# Substitutions in a minibinder against CutA

The starting design is a 79-residue helical minibinder that lays its third helix across the divalent-cation tolerance protein CutA, from the PVC group of bacteria.

Target sequence: MGVERSDAASAPASDEALVVLVTAPDLAVADRLAADLVQRRIAACVNLVEGVTSVYRWEGQVQRAAEVLMVVKTVRARLRELEAFLGAEHPYEVPECVALAPAHVAGPYLGWLRDATRP

Starting design: MTEVERAFEEFEREARRALRGRRRLSDREIRRLDRLFRRTRRALRKAGGPYNPRYRGIMIRLYRLKYALRDLIEIFNNQ

The two are predicted to dock like this:
Amino acid sequence: MGVERSDAASAPASDEALVVLVTAPDLAVADRLAADLVQRRIAACVNLVEGVTSVYRWEGQVQRAAEVLMVVKTVRARLRELEAFLGAEHPYEVPECVALAPAHVAGPYLGWLRDATRP
Amino acid sequence: MTEVERAFEEFEREARRALRGRRRLSDREIRRLDRLFRRTRRALRKAGGPYNPRYRGIMIRLYRLKYALRDLIEIFNNQ
């Protein structure tokens, strides 16, 4: 599209908070992945939300599966490692991994989040 | 039995035997379990991976056993 300058204020910061949506096939898998992510400091926190029904197409038919939604709190600097971790450990070959940039994060919480995701 | 079912049955049998032993696993035992895991995973991928509802239960059980084995190794092999 256009040429951008690296010093432009719009470039994402490496310590920018991200909320990453990941799904897992059940609570036991979700809990294990979440524990590993926090232990490795790839995530500051992971919320596990049960009661999720995923609706998708398989071989021309609409399918429904119960899943667990993982709400992963991290920083941009850890996103590559999060993706590599999911590729290695997630049961799905192509797991859902959708990163969202928050419009705002309260300062003390952002500080904690950055500290928790430092290697 | 399908290829997925045969591969998983062999892995499951060996994984449960290892878990019941509650002891250090040899490098040879670990390598065998890893081969059986990867064989089952390959068969699942050929059959449509997580998108094939027929094998979703096997996929979940496969990974639950993998995690349990990792815990066993952590407890008894990393002392």
């Amino acid at each position: 599209m256009g040429v951008e300058r690296s010093d432009a204020a719009s470039a994402p910061a490496s310590d920018e908070a991200l909320v990453v949506l990941v799904t897992a096939p059940d609570l036991a898998v979700a809990d294990r992945l979440a524990a590993d992510l926090v232990q490795r400091r790839i995530a500051a926190c992971v919320n596990l939300v049960e009661g999720v029904t995923s609706v998708y197409r398989w071989e021309g038919q609409v399918q429904r599966a119960a899943e667990v939604l993982m709400v992963v709190k991290t920083v941009r600097a850890r996103l590559r490692e999060l993706e590599a971790f999911l590729g290695a450990e997630h049961p799905y070959e192509v797991p859902e991994c959708v990163a969202l940039a928050p419009a705002h994060v309260a300062g003390p919480y952002l500080g904690w989040l950055r500290d928790a995701t430092r290697p | 039995m399908t290829e997925v079912e045969r591969a998983f049955e062999e892995f499951e049998r060996e994984a449960r035997r290892a878990l019941r032993g509650r002891r250090r696993l040899s490098d040879r035992e670990i390598r065998r379990l890893d081969r059986l895991f990867r064989r089952t995973r390959r068969a699942l991928r050929k059959a449509g991976g997580p998108y094939n509802p027929r094998y979703r239960g096997i996929m979940i059980r496969l990974y639950r056993l993998k995690y349990a084995l990792r815990d066993l190794i952590e407890i008894f092999n990393n002392q």

Along helix 3, binder R56, M59, I60 and Y63 cover the area around target P25 and P91, while R64, K66, Y67, R70 and D71 face target D26, V29, R32, D36 and E89. The preceding binder loop rests on target W58 and Y92, and helix 2 reaches target E93.

All structures and binding outcomes here come from computation, not measurement. Each design is compared with the parent sequence, the best design up to that point.

## Design 1: R64→H

What does histidine do in place of this helix 3 arginine?

Result: The design is predicted to bind much more tightly and becomes the parent sequence. A hydrogen bond replaces the salt bridge to target D26, and packing on target A28 remains, although binder R70 loses its salt bridge to target E89. The compact ring may fit here better than a long, flexible side chain.

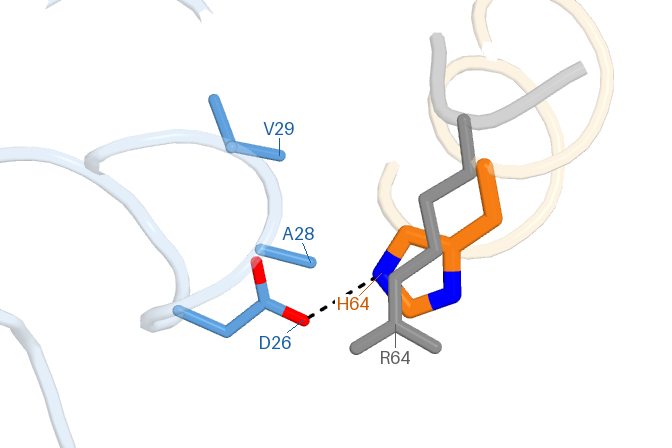
R64→H, with the old side chain gray, the new one orange and target D26, A28 and V29 blue. Only one of the repeated predictions is pictured each time, with dashes for its possible hydrogen bonds; the description keeps to bonds found in a majority of the models.

## Design 2: M59→D

How does aspartate fare at this helix 3 position?

Result: The modelled interface deteriorates sharply. Methionine lies against target P25, P91 and Y92, whereas aspartate only grazes P91. A short, charged group probably suits this largely nonpolar patch poorly.

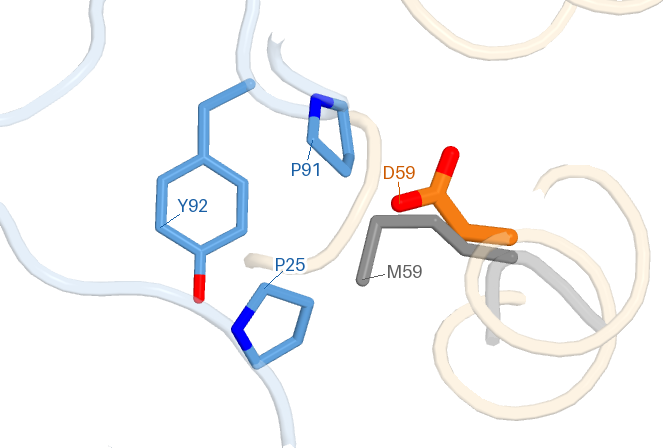
M59→D beside target P25, P91 and Y92.

## Design 3: P50→I

What happens when this loop proline becomes isoleucine?

Result: Predicted binding is about the same, so P50 stays. Either nonpolar residue rests on target Y92. The backbone hydrogen bond from binder Y51 to target Y56 disappears without evident cost.

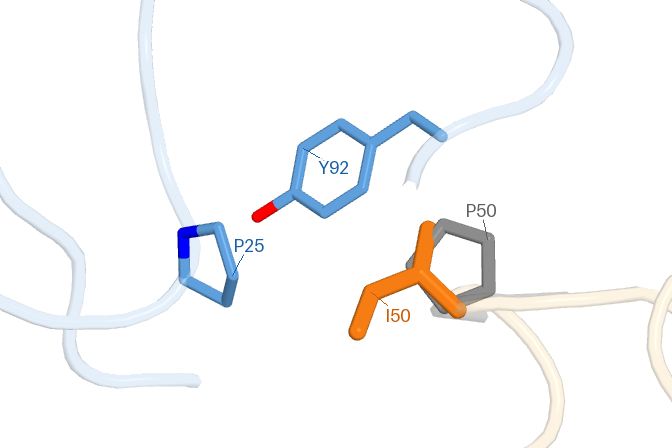
P50→I near target P25 and Y92.

## Design 4: Y67→Q

What follows from glutamine at this site late in helix 3?

Result: The design is predicted to bind much more weakly. Tyrosine lies against target V29 and R32, and losing its broad ring may remove an anchor. The variant cannot be placed reliably, so its contacts are unknown.

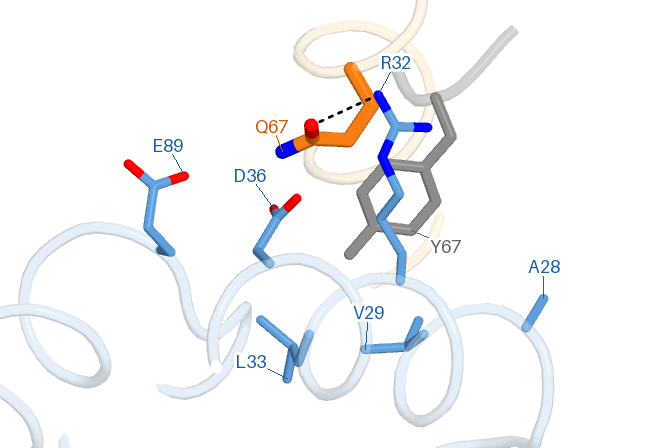
Y67→Q with target V29, R32 and their neighbours.

## Design 5: R56→Y

How does tyrosine compare with arginine early in helix 3?

Result: The modelled interface deteriorates. The ring still contacts target P25 and A65, but arginine's hydrogen bonds to the target backbone at P25 and A66 are gone. Packing alone seems insufficient here.

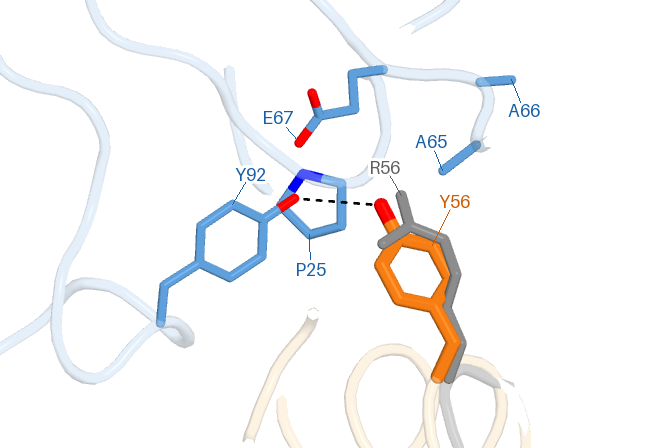
R56→Y beside target P25, A65 and A66.

## Design 6: Y63→L

What does leucine do in the middle of helix 3?

Result: The modelled interface is about as good as before, and Y63 stays. Leucine keeps the contact with target P91 and reaches target V29. Elsewhere, binder R41 gains contacts while R56, H64 and Y67 lose some packing, changes that may cancel out.

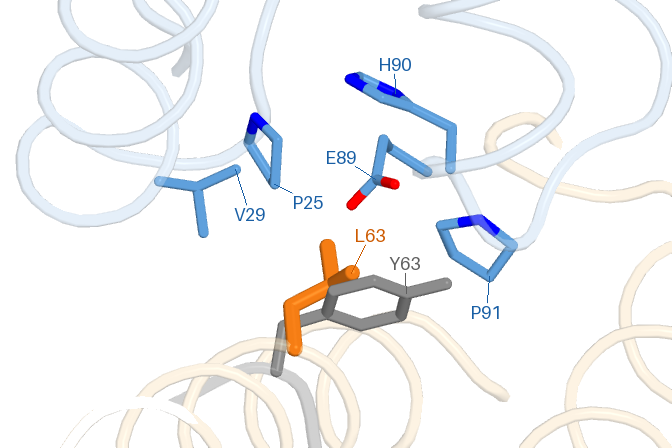
Y63→L near target V29 and P91.

## Design 7: Y63→F

What if the same tyrosine loses only its hydroxyl?

Result: This design is predicted to bind more weakly. Phenylalanine keeps target P91 and adds H90, while hydrogen bonds rearrange elsewhere. Leucine also lacks the hydroxyl, and the contacts do not clearly explain why the two differ.

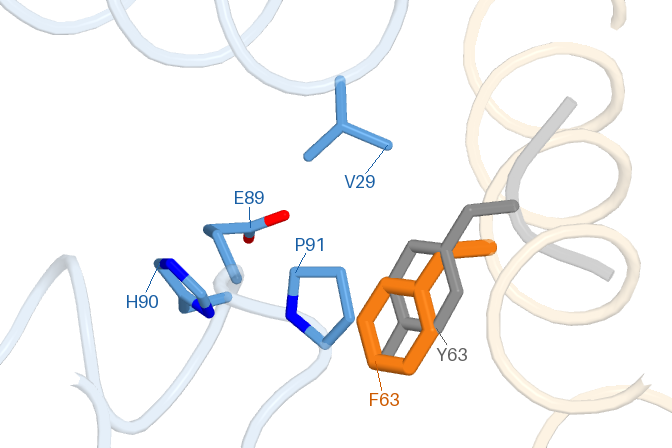
Y63→F beside target H90 and P91.

## Design 8: E9→R

What is the effect of reversing a charge on helix 1?

Result: Predicted binding is essentially unchanged, and E9 stays. Neither side chain makes lasting contact with CutA, which probably accounts for the tolerance.

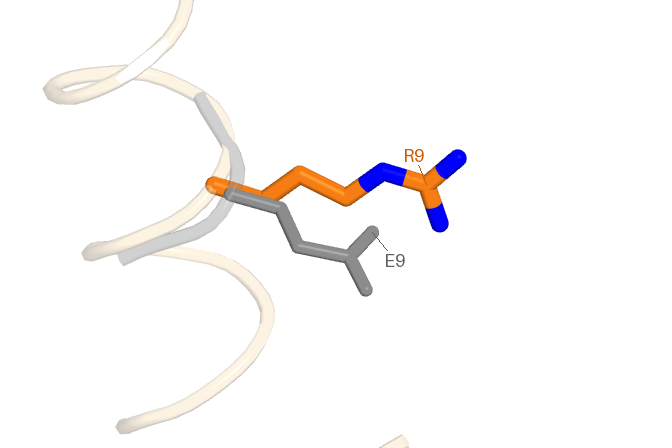
E9→R, with no target residue close enough to draw.

## Design 9: R45→W

How does tryptophan fare on helix 2?

Result: The modelled interface improves, and W45 joins H64 in the parent sequence. Arginine contacts only target E93. Tryptophan keeps that contact, lies against target Y92 and hydrogen-bonds to the backbone of target P91. Its broad ring and NH donor plausibly suit this loop together.

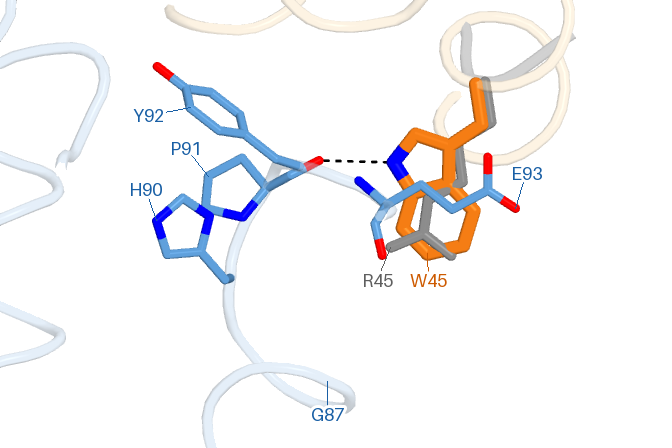
R45→W beside target P91, Y92 and E93.

## Design 10: Y67→K

What does a positive charge do at binder position 67?

Result: The modelled interface deteriorates greatly. Lysine forms a salt bridge with target D36 in place of tyrosine's packing on V29 and R32. The binder shifts, its W45 losing target P91 and Y92 and its P53 losing target W58. The new charge pair and added contacts from binder R41 apparently cannot compensate.

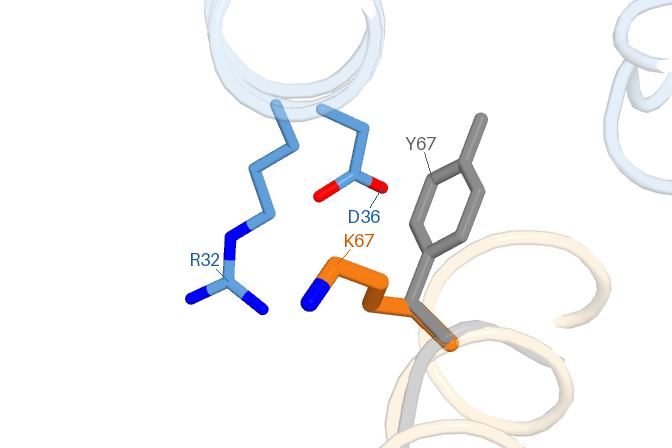
Y67→K near target R32 and D36, with the old binder laid onto the new pose.

## Design 11: R56→K/Y63→L/R70→W

How do these helix 3 substitutions behave together?

Result: The combination is predicted to bind far more weakly. In the parent sequence, R56 bonds to the target backbone, Y63 meets target P91 and R70 pairs with target D36. The variant has no dependable placement, and the loss cannot be assigned to any one substitution.

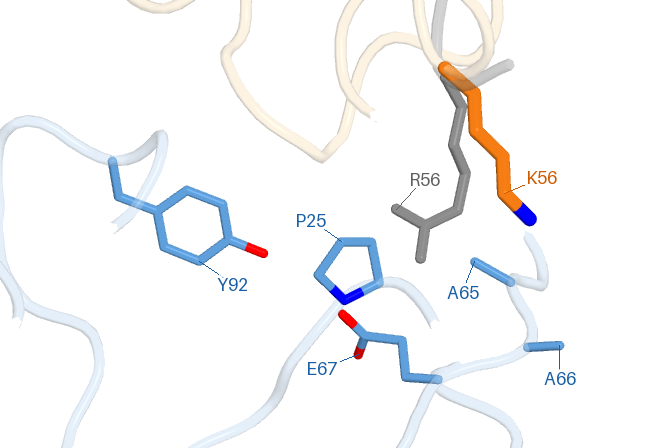
R56→K with target P25, A65 and A66.

## Design 12: W45→R/H64→R/Y67→F

What happens when the starting arginines return alongside phenylalanine at 67?

Result: The modelled interface deteriorates markedly. Binder R45 lacks tryptophan's contacts with target P91 and Y92, R64 resumes its salt bridge to target D26, and F67 still lies on target V29 and R32. Undoing earlier gains probably contributes, but this design cannot separate the effects.

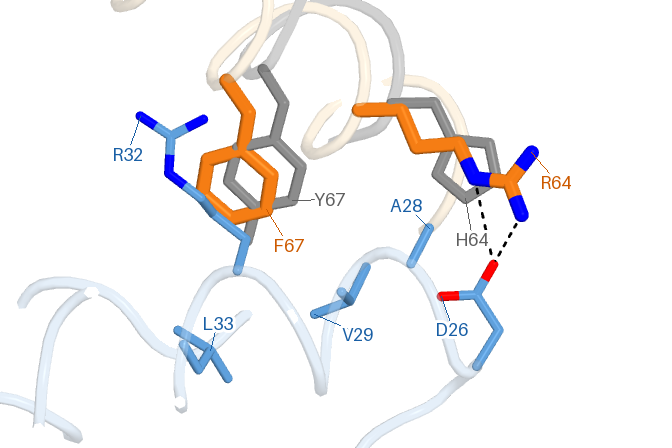
Y67→F and H64→R beside target D26, A28, V29 and R32.

## Design 13: R70→Y

How does tyrosine compare with this helix 3 arginine?

Result: Predicted binding holds roughly level, so R70 stays. Arginine pairs with target D36 but sits near the positive target R32, which tyrosine merely brushes. Removing an attraction and a repulsion together may leave little net change.

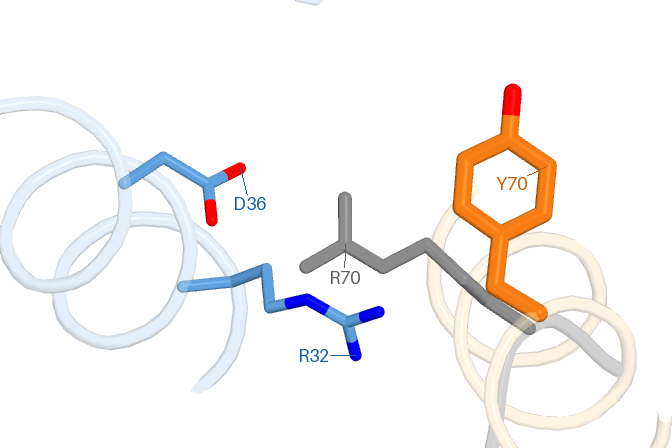
R70→Y near target R32 and D36.

## Design 14: G48→W/R56→W/H64→Y

What do large aromatic residues do in the loop and helix 3?

Result: The design is predicted to bind much more weakly. It replaces a glycine that skims target W58, along with residues that hydrogen-bond to target P25, A66 and D26. Crowding or lost bonds could be responsible, but no reliable bound arrangement emerges to show which substitution matters.

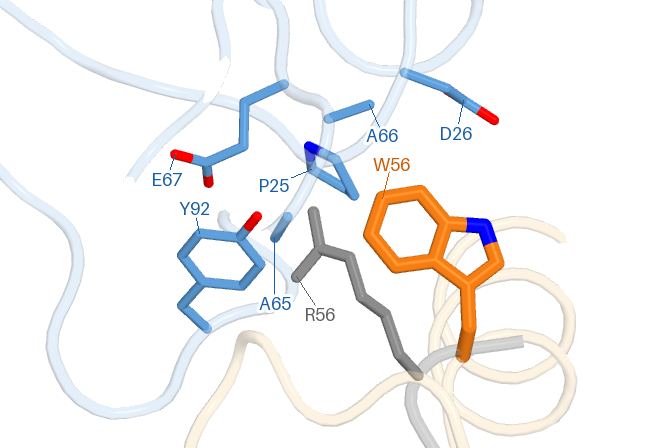
R56→W with target P25, D26, A65 and A66.

## Design 15: R56→A

What if binder R56 is shortened to alanine?

Result: The modelled interface deteriorates. Alanine has no lasting target contact, giving up both the backbone hydrogen bonds and the packing on target P25 and A65. Together with design 5, this suggests that arginine's reach and hydrogen-bond donors matter.

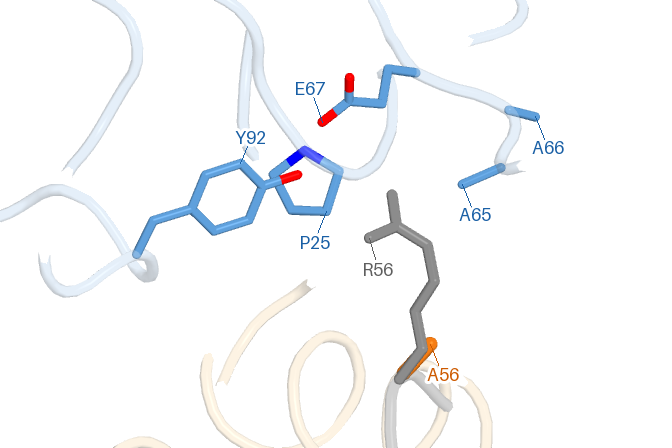
R56→A near target P25, A65 and A66.

## Design 16: Y67→F

How does phenylalanine at 67 fare on its own?

Result: This variant is predicted to bind far more weakly. Both rings lie on target V29 and R32, so the hydroxyl appears important, though the contacts do not show why. Y67 hydrogen-bonds to the backbone of target E89 in the starting design, but that bond is not seen in the parent sequence.

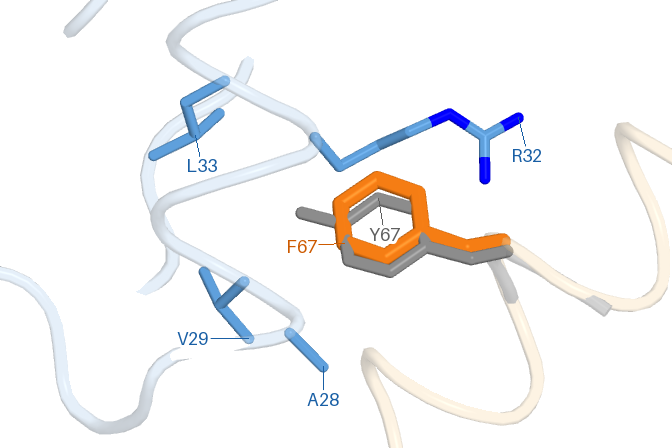
Y67→F beside target A28, V29, R32 and L33.

## Design 17: N52→H

What does histidine do in place of this loop asparagine?

Result: The modelled interface deteriorates. Asparagine rests against target W58, while histidine makes no steady contact with CutA. That loss may outweigh a new hydrogen bond from binder R56 to target Y92.

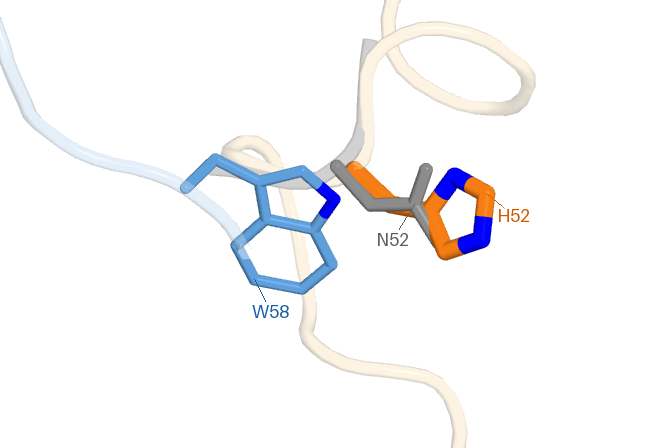
N52→H near target W58.

## Design 18: A47→G/P50→G/Y51→H

What follows from changing the end of helix 2 and the loop together?

Result: The design is predicted to bind more tightly, and all three substitutions enter the parent sequence. Position 47 still only skims target W58, and G50 trades proline's packing on target Y92 for glancing contact with target Y56 and Y92. H51 preserves tyrosine's backbone hydrogen bond to target Y56 and its packing on target Y56 and W58.

Elsewhere, binder P53 reaches target Q63, R41 hydrogen-bonds to the backbone of target A88, and R56 bonds to target Y92. The loop may settle more comfortably, but no single substitution can take the credit.

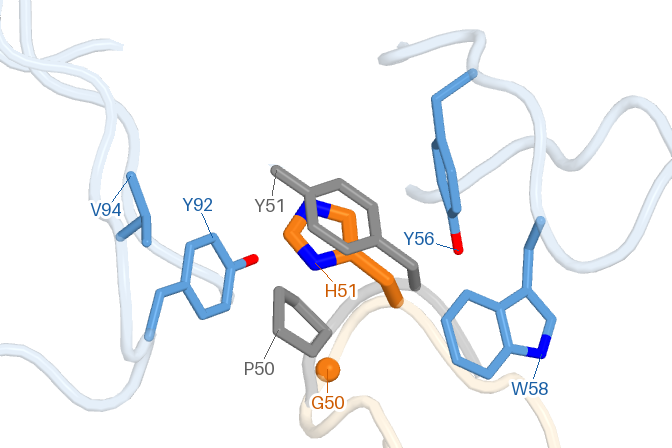
Y51→H and P50→G beside target Y56, W58 and Y92.

## Design 19: Y67→N

How does asparagine fare at binder position 67?

Result: The design is predicted to bind much more weakly. A small amide probably cannot cover target V29 and R32 as tyrosine does, although the variant's position is too uncertain to assign contacts.

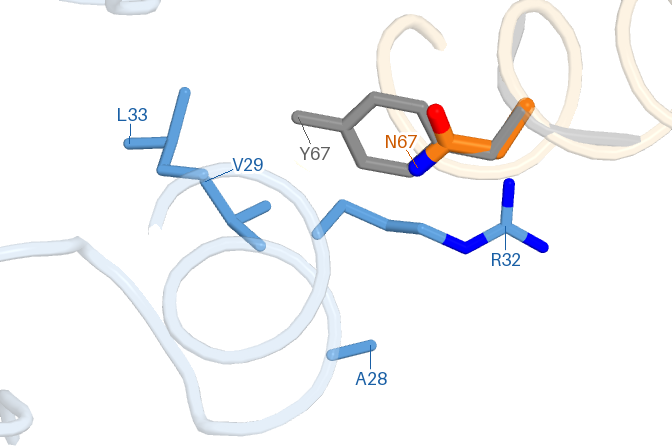
Y67→N near target V29 and R32, with the variant laid onto the earlier design's pose.

## The final design: R45→W/A47→G/P50→G/Y51→H/R64→H

Design 18 is the best overall. Its interface is confidently modelled, and it is predicted to bind much more tightly than the starting design.

Final sequence: MTEVERAFEEFEREARRALRGRRRLSDREIRRLDRLFRRTRRALWKGGGGHNPRYRGIMIRLYHLKYALRDLIEIFNNQ

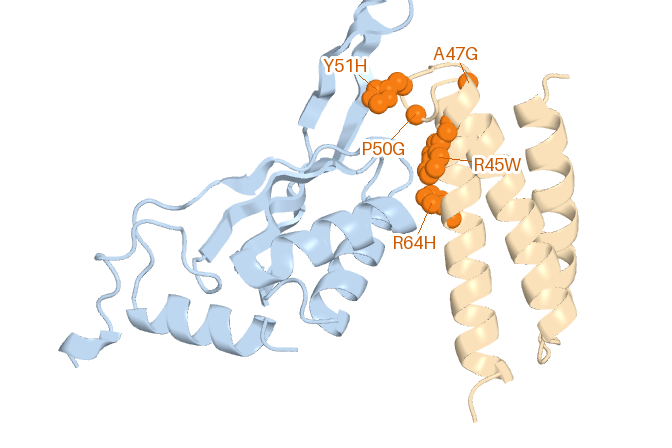
The final complex, with the target pale blue, the binder pale orange and side chains that differ from the start as orange spheres.

## What CutA wants from a binder

The predictions favor a helix 3 with tyrosine at 67 against target V29 and R32, nonpolar methionine at 59 on target P25, P91 and Y92, and arginine at 56 reaching the target backbone. At 64, they prefer a compact, hydrogen-bonding histidine to arginine beside target D26. Tryptophan at 45 extends the interface along target P91 to E93. In the loop, they favor asparagine at 52 against target W58, with G47, G50 and H51 taken as a set.

There is some latitude at binder positions 9, 50 and 70, and position 63 tolerates leucine, though phenylalanine fares worse. The predictions argue against aspartate at 59, against removing arginine's donors at 56, and against every tested replacement of Y67, even phenylalanine. A salt bridge alone is a poor guide on this surface: at both 64 and 67, the favored residue does without one.